Designing a three-helix minibinder against a bacterial cell division protein

The target was a cell division protein from Bacteroidota, possibly a single domain of the full protein. The binder was a 66-residue minibinder built from three helices. No laboratory measurement supports what follows: the structures and the outcomes were all computed. Each design carried one or two mutations and was compared with the reference, meaning the best design up to that point. Both chains are numbered sequentially.

Target sequence: MPKIVLHTKVNAPLEVVFDLARSIDLHQDSLQHTKEKAIAGRTTGLVEEGETVTWEAVHFGIKQQLTSLITDVRPHQFFADELVSGAFKHFRHEHHFSSQEDGSTLMKDIFDYDSPLGWLGHLADFLFLEKYMTRLLEQRNHFLKQTAEDGSWKELPGM

Starting design: QIDLSADEFQFLKFVIKMAKYLLDDEDMNADLSEEEKELIRKLLKYLIRRYRRYMRERRRRRRRRQ

Predicted starting complex, target first:
Amino acid sequence: MPKIVLHTKVNAPLEVVFDLARSIDLHQDSLQHTKEKAIAGRTTGLVEEGETVTWEAVHFGIKQQLTSLITDVRPHQFFADELVSGAFKHFRHEHHFSSQEDGSTLMKDIFDYDSPLGWLGHLADFLFLEKYMTRLLEQRNHFLKQTAEDGSWKELPGM
Amino acid sequence: QIDLSADEFQFLKFVIKMAKYLLDDEDMNADLSEEEKELIRKLLKYLIRRYRRYMRERRRRRRRRQ
Repeated sequence: MPKIVLHTKVNAPLEVVFDLARSIDLHQDSLQHTKEKAIAGRTTGLVEEGETVTWEAVHFGIKQQLTSLITDVRPHQFFADELVSGAFKHFRHEHHFSSQEDGSTLMKDIFDYDSPLGWLGHLADFLFLEKYMTRLLEQRNHFLKQTAEDGSWKELPGM
Repeated sequence: QIDLSADEFQFLKFVIKMAKYLLDDEDMNADLSEEEKELIRKLLKYLIRRYRRYMRERRRRRRRRQ
């Protein structure tokens, strides 16, 4: 069962980074190459505890839908989302936030997922799927960092 | 050799496409060892067998309902 852990230092205040990580619009903008969009549940603005989002994306020409639930929100510290339905057997994505003394924010992502199809899925995880998922998360986090640091976050809904 | 859920079938199609892409794209597979490439070829073979079995079973079910 793959576990992806990322650390990202963002030169922006804690409150800004926390809200950007909850932004539907940021997520859509960060992964435009997959044509990812929120099509049901909350489709714009900042996610709140108990809400769902249905994402539609295209990966290698295959359209996929995934619905996640925001299961836990601790303001400016933490939030999590978990799989409701989609191609995975299970996932949980934890978002952790802390202030640094220099005024920056340390963002930590813990993404646990489980692939279906038994050993075939696990072999795919080992050979290429975990790397692909890691790259997608890195792209999203890089975009979040840029958006927070260059001030463009002010143009996003709910910010 | 069980029926796949819709979500499982989506996953199956996705990993087949990704495996084919990795084997065909020189930039994507430049960091893969020959052993890793051979494992991907074997995985792809089994994934395609599973896909074809599912498609045959789906076609058979549609004919029986007619």

In the starting model, the binder lay across a largely nonpolar patch of the target, with helices 1 and 3 making the contacts. On helix 1, the binder's Phe11 packed on the target's Ala87, Ser115, Pro116, Leu117, Gly121 and Leu129, while Phe14 reached His59, Phe60, Gln64, Leu129 and Tyr132. Val15, Met18, Ala19 and Leu22 all met the target's Phe128. On helix 3, Leu39, Ile40, Leu43, Tyr46 and Leu47 covered a target helix through Trp119, Leu120, Leu123, Ala124, Leu127 and Phe128. Near the start of helix 1, the side chain of Asp7 hydrogen-bonded to the backbone of the target's Gly86. This design was the first reference.

1. The first design carried D7G, near the start of helix 1. It ranked higher than the reference and replaced it. Asp7 had packed on the target's Gly86 and hydrogen-bonded to its backbone; Gly7 has no side chain to do either, and only grazed Gly86 and Ala87. In the new model, the binder's neighboring Glu8 packed on the target's Pro116. That contact may have offset some of the loss, but the contacts do not fully explain the gain.

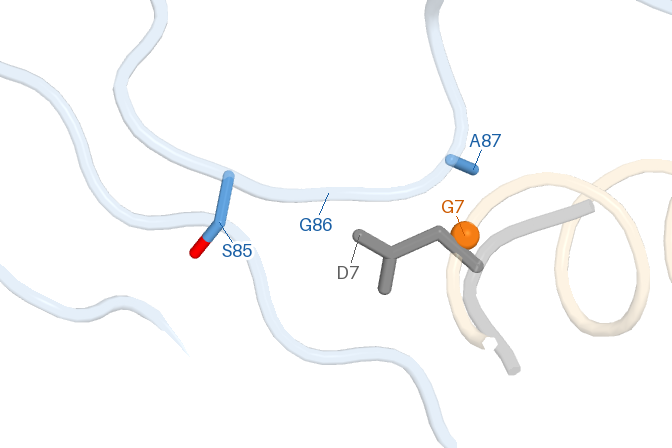
Close-up of D7G, with the old side chain gray, the new one orange and the target's Ser85, Gly86 and Ala87 blue. The close-ups each come from a single predicted structure, whose polar contacts are dashed; a bond that most other predictions lack is treated as absent in the text.

2. The next design tested V15A, in the middle of helix 1. By the model, it was far less likely to bind, and the reference was kept. Val15 had packed on the target's Phe128. With alanine, the model gave no dependable placement of the binder, so no new contacts can be described. The probable cause is size: alanine offers less nonpolar surface to a large aromatic ring.

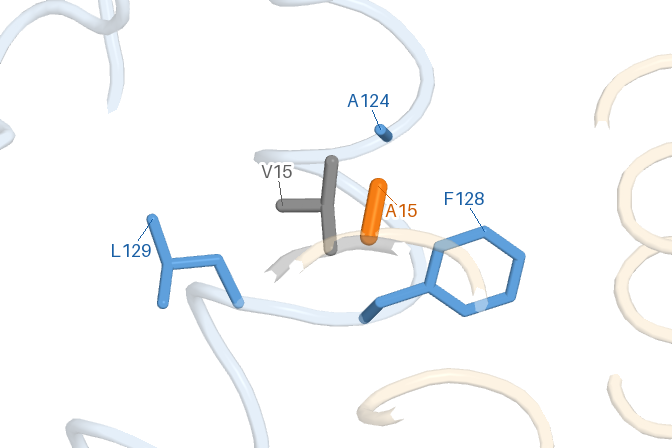
Close-up of V15A beside the target's Ala124, Phe128 and Leu129.

3. Two mutations on helix 1, K13R and M18E, were made together. The pair was computed to be highly unfavorable and was not carried forward. In the reference, Lys13 only brushed the target's Ile62, whereas Met18 packed on Phe60, Phe128 and Tyr132. The docked arrangement was no longer reliable. A charged glutamate probably suits those three aromatic residues poorly, though this design alone could not separate the two changes.

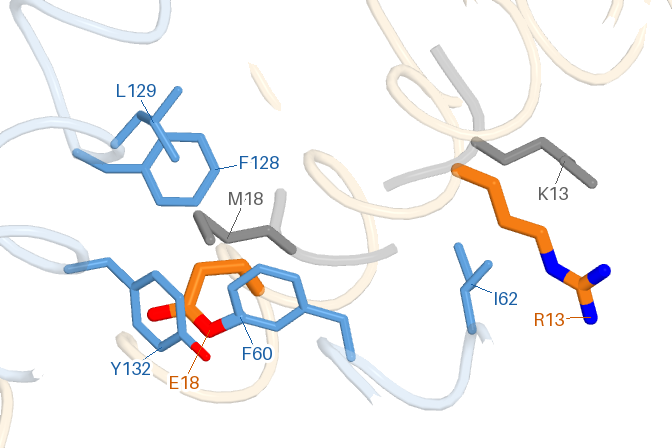
Close-up of M18E and K13R, with the target's Phe60, Ile62, Phe128, Leu129 and Tyr132.

4. K13R was then made alone. It ranked about level with the reference, which stayed in place with Lys13. Arginine packed on the target's Ile62, which lysine had barely met. Both side chains are long and positively charged, which may be why the exchange mattered so little. The result also suggests that K13R by itself did not cause the collapse of design 3.

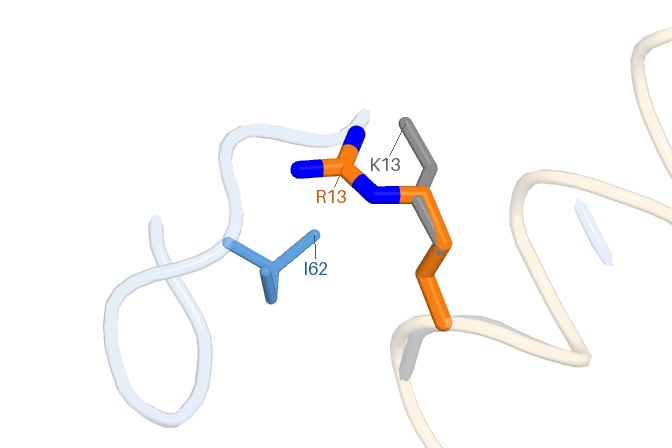
Close-up of K13R at the target's Ile62.

5. K13R returned, this time with F14M one position along helix 1. The modelled interaction became far weaker, and the reference was unchanged. Phe14 had one of the broadest contacts in the binder, packing on the target's His59, Phe60, Gln64, Leu129 and Tyr132; none of this could be traced with confidence in the new model. Since K13R alone had been neutral, suspicion fell on the loss of the aromatic ring at position 14, although the two might also have acted together.

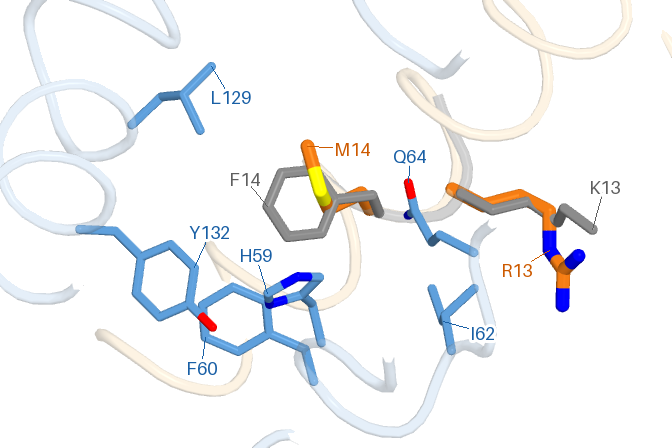
Close-up of F14M and K13R, with the target's His59, Phe60, Ile62, Gln64, Leu129 and Tyr132.

6. This design joined L22V, near the end of helix 1, to L39F, on helix 3. It ranked far lower than the reference and was set aside. Leu22 had packed on the target's Phe128, and Leu39 on its Leu127. Neither contact survived in a trustworthy form. One mutation trimmed a nonpolar side chain and the other enlarged one, so a change of fit is a reasonable inference, but the blame cannot be divided.

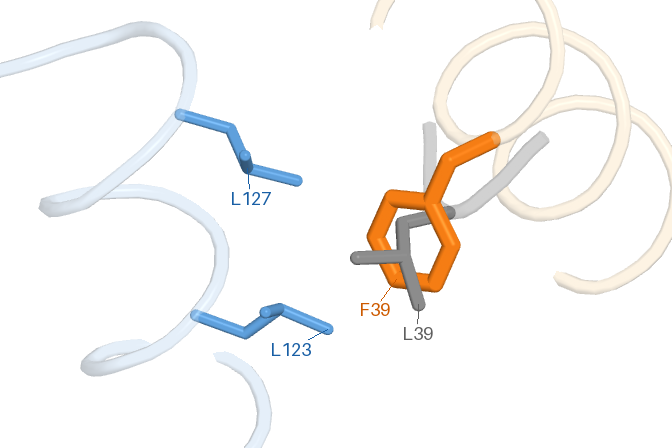
Close-up of L39F near the target's Leu123 and Leu127.

7. F14M was paired with Y46F, on helix 3. By the model, the result was far less likely to bind, and the reference stood. Phe14 had covered its five target residues, while Tyr46 had packed on the target's Leu120. No firm binding arrangement emerged. Y46F removes only a hydroxyl group and keeps the ring, so F14M looked the more disruptive of the two, but this pairing could not prove it.

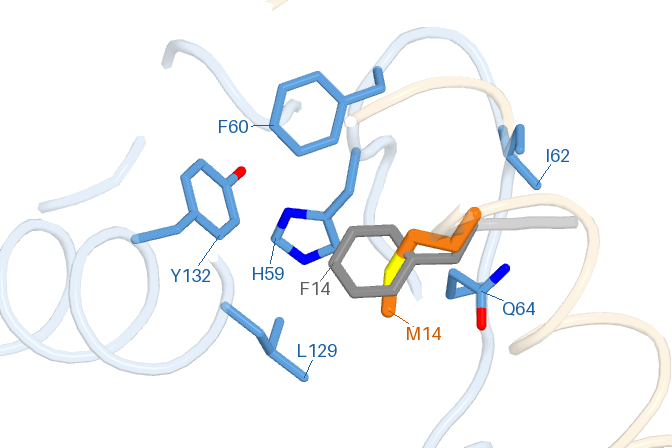
Close-up of F14M, with the target's His59, Phe60, Ile62, Gln64, Leu129 and Tyr132.

8. Here F14M stood alone. It was computed to be highly unfavorable, and phenylalanine remained in the reference. With no other change present, the loss belonged to this position: methionine in place of Phe14 was enough to leave the binder without a confident placement. Methionine is nonpolar too, so the missing feature was probably the aromatic ring, which had faced the target's Phe60 and Tyr132 among others.

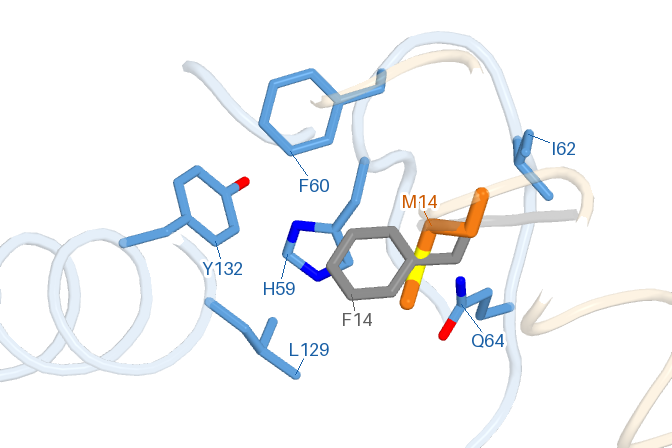
Close-up of F14M as a single mutation, with the target's His59, Phe60, Ile62, Gln64, Leu129 and Tyr132.

9. L22F, on helix 1, was combined with L47N, on helix 3. The modelled interaction was much weaker, so the reference was retained. Leu22 had packed on the target's Phe128 and Leu47 on its Leu120. Neither new side chain could be placed reliably. Asparagine is polar and a poor match for a leucine, while phenylalanine is bulkier than the residue it replaced; either could have done the damage.

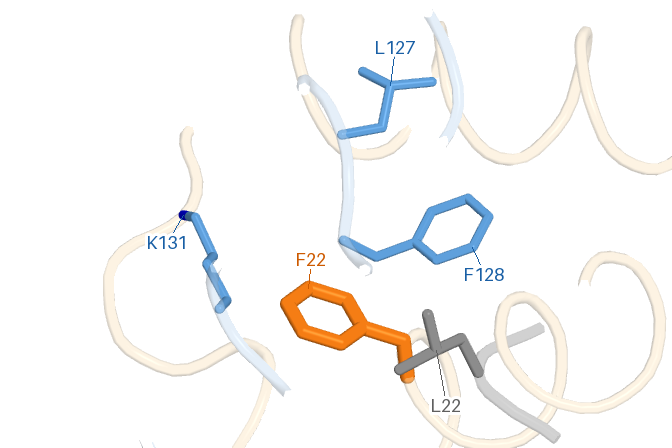
Close-up of L22F near the target's Leu127, Phe128 and Lys131.

10. E8V, on helix 1, and L43E, on helix 3, were introduced together. The design ranked far below the reference and was dropped. Glu8 had packed on the target's Pro116. Leu43 had done much more, packing on Leu120, Leu123, Ala124, Leu127 and Phe128. The model lost its confident docking. Placing a negative charge among five nonpolar residues is the likelier cause, but E8V was not tested separately.

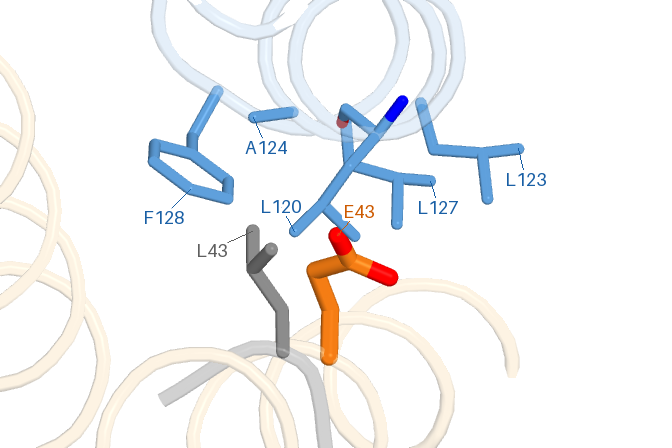
Close-up of L43E, with the target's Leu120, Leu123, Ala124, Leu127 and Phe128.

11. Q10K and L22F, both on helix 1, made up this design. It was computed to be highly unfavorable, and the reference did not change. The side chain of Gln10 had hydrogen-bonded to the backbone of the target's Gln65, and the residue also packed on Ala87; Leu22 had packed on Phe128. Those contacts could not be recovered with any certainty. Lysine brings a positive charge and phenylalanine extra bulk, and the pair does not show which mattered.

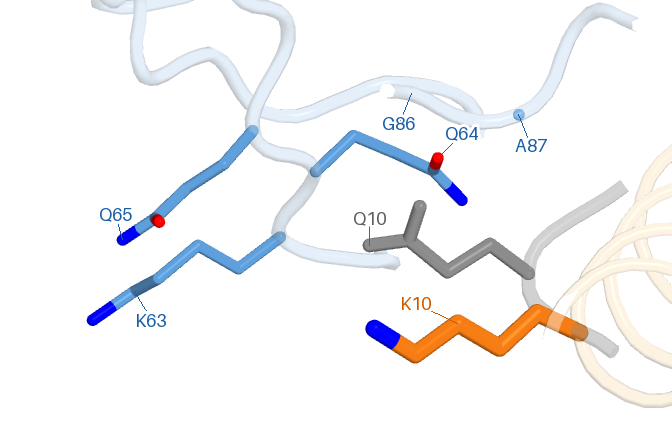
Close-up of Q10K, with the target's Lys63, Gln64, Gln65, Gly86 and Ala87.

12. E8R, on helix 1, was joined by E36D, on helix 3. By the model, this version was far less likely to bind, and the reference held. Glu8 had packed on the target's Pro116, while Glu36 had only skimmed Leu127 and Lys131. The new model had no reliable docking. E8R reverses a charge and E36D merely shortens an acid, yet the modest contacts at both sites do not explain so large a drop.

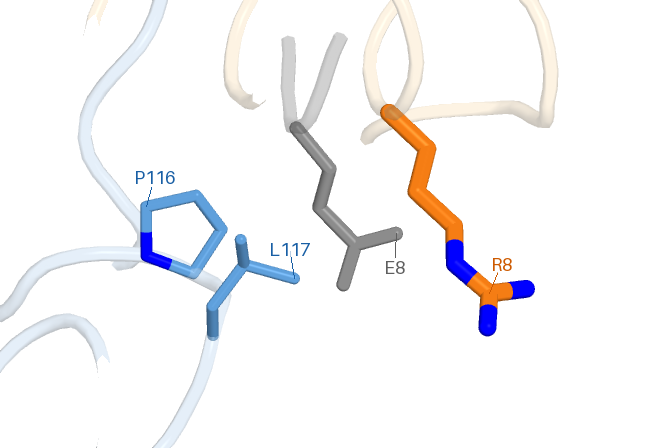
Close-up of E8R beside the target's Pro116 and Leu117.

13. F11D and Y21F, both on helix 1, were tried together. The modelled interaction weakened greatly, and neither mutation was kept. Phe11 had packed on the target's Ala87, Ser115, Pro116, Leu117, Gly121 and Leu129, and Tyr21 on its Phe60. Confidence in the docking disappeared. Aspartate is small and charged, so it probably could not replace a large nonpolar ring at position 11; the share due to Y21F is unknown.

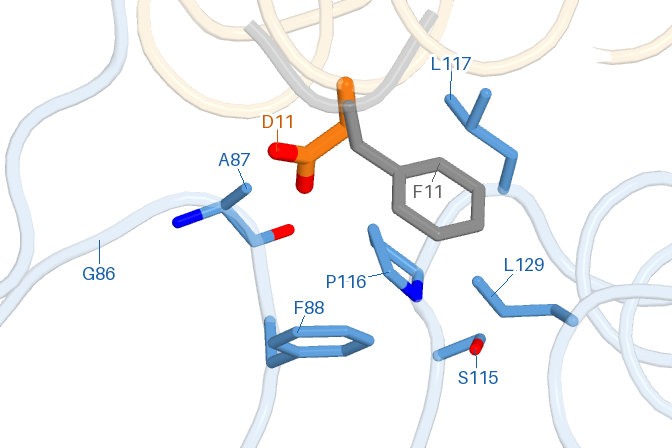
F11D laid onto the earlier design's pose, with the target's Gly86, Ala87, Phe88, Ser115, Pro116, Leu117 and Leu129.

14. L32M, in a loop, accompanied a second use of L43E. The design ranked far lower than the reference, which was left as it was. Leu32 had made no steady contact with the target, whereas Leu43 had packed on five of its nonpolar residues. Again no dependable arrangement resulted. L43E had now been present in two large losses with different partners, which strengthens the inference that a charge is unwelcome there without isolating it.

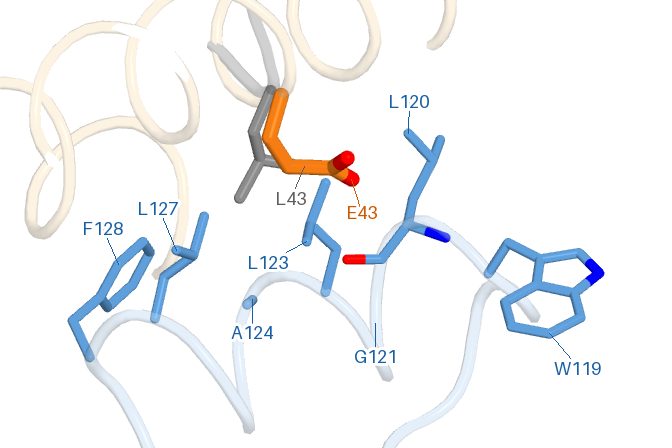
L43E laid onto the earlier design's pose, with the target's Trp119, Leu120, Gly121, Leu123, Ala124, Leu127 and Phe128.

15. I40M, on helix 3, was a single mutation. It was computed to be highly unfavorable, and isoleucine stayed in the reference. Ile40 had packed on the target's Leu127 and Phe128; with methionine, the docking could not be defined. Both side chains are nonpolar and similar in size, so the contacts alone do not account for so large an effect. A difference in shape is possible.

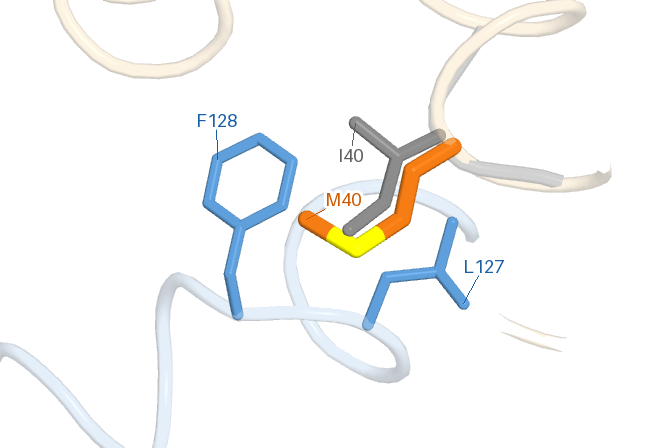
I40M laid onto the earlier design's pose, with the target's Leu127 and Phe128.

16. This design placed G7Y and F11I together on helix 1. By the model, it was far less likely to bind, so the reference was preserved. Gly7 had only grazed the target's Gly86 and Ala87, while Phe11 had packed on six target residues. No settled interface was found. Isoleucine is nonpolar but lacks the ring of phenylalanine, and tyrosine adds much bulk at position 7; either change may be responsible.

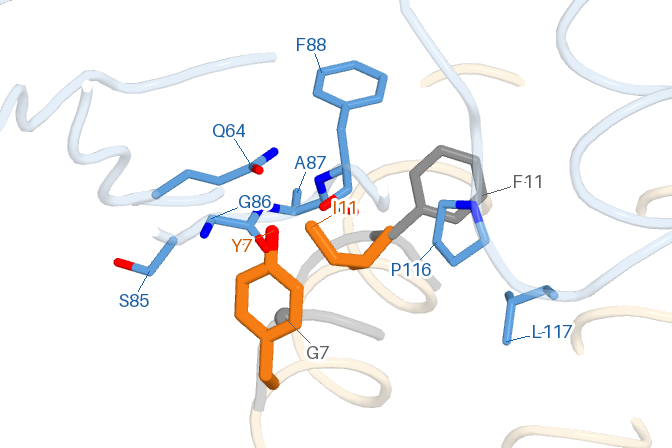
F11I and G7Y laid onto the earlier design's pose, with the target's Gln64, Ser85, Gly86, Ala87, Phe88, Pro116 and Leu117.

17. A19W and Y21L were combined on helix 1. The pair ranked far below the reference and went no further. Ala19 had packed on the target's Phe128, and Tyr21 on its Phe60. Neither contact could be assigned in the new model. Tryptophan is far larger than alanine and may not have fitted in its place, but Y21L also removed an aromatic ring, so the cause remains open.

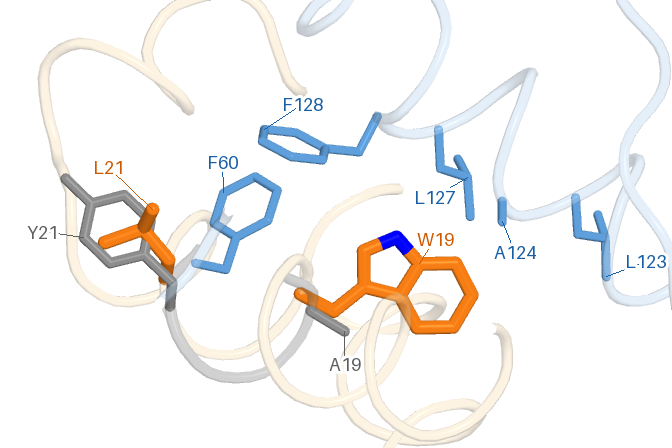
Close-up of A19W and Y21L, with the target's Phe60, Leu123, Ala124, Leu127 and Phe128.

18. L22M was made alone, near the end of helix 1. The modelled interaction became plainly weaker, though it did not collapse, and Leu22 was retained. Methionine still packed on the target's Phe128, as leucine had. Elsewhere, however, the binder's Ile40 no longer packed on that same phenylalanine, which may account for part of the loss.

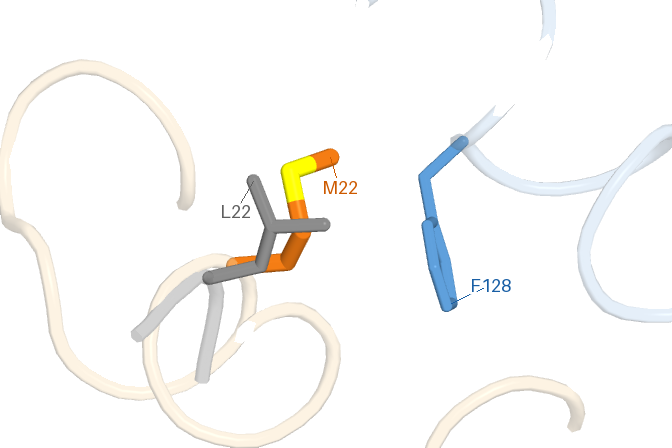
Close-up of L22M at the target's Phe128.

19. E26P, on helix 2, and R50L, on helix 3, were made together. The design ranked higher than the reference and took its place. Position 26 had no steady target contact before or after. Arg50 had none either, but Leu50 packed on the target's Leu117, a sensible match of two nonpolar side chains. The binder's Val15 also gained a contact with Leu129. The two mutations were not separated, so the gain belongs to the pair.

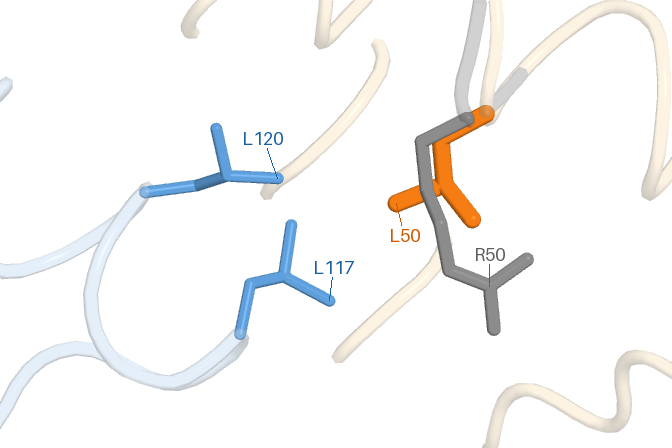
Close-up of R50L beside the target's Leu117 and Leu120.

The best design overall was therefore the one carrying D7G, E26P and R50L. It ranked far higher than the starting design, and its predicted interface was confident.

Final design: QIDLSAGEFQFLKFVIKMAKYLLDDPDMNADLSEEEKELIRKLLKYLIRLYRRYMRERRRRRRRRQ

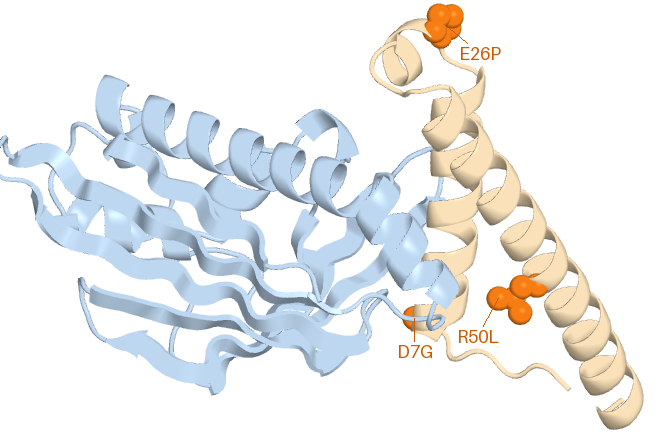
The whole final complex, with the target pale blue, the binder pale orange and the side chains that differ from the start shown as orange spheres.

What this target wants from a binder, as far as the predictions show, is a well-fitted nonpolar surface on two helices. The clearest evidence comes from mutations made alone. Position 14 favored phenylalanine, packed among the target's His59, Phe60, Gln64, Leu129 and Tyr132; methionine was not an adequate substitute. Position 15 favored valine over the smaller alanine against Phe128. Position 40 favored isoleucine over methionine beside Leu127 and Phe128, and position 22 favored leucine over methionine, by a smaller margin. Position 13 was tolerant, accepting lysine or arginine near Ile62.

Other positions call for more caution, because their mutations were tested only in pairs. The predictions are consistent with keeping phenylalanine at 11, methionine at 18 and leucine at 43, and with avoiding acidic side chains at all three. They also give no support for replacing Gln10, whose side chain hydrogen-bonds to the backbone of the target's Gln65, for enlarging Ala19, or for changing Leu39 or Leu47. The roles of Glu8, Tyr21 and Tyr46 remain unresolved.

At the edges of the interface, the predictions favored glycine over aspartate at position 7, even at the cost of a hydrogen bond. They also favored leucine at position 50, near the target's Leu117, when it came with proline at position 26. The guidance they support is to preserve the nonpolar core, treat even conservative swaps there with suspicion, and look for gains around its rim.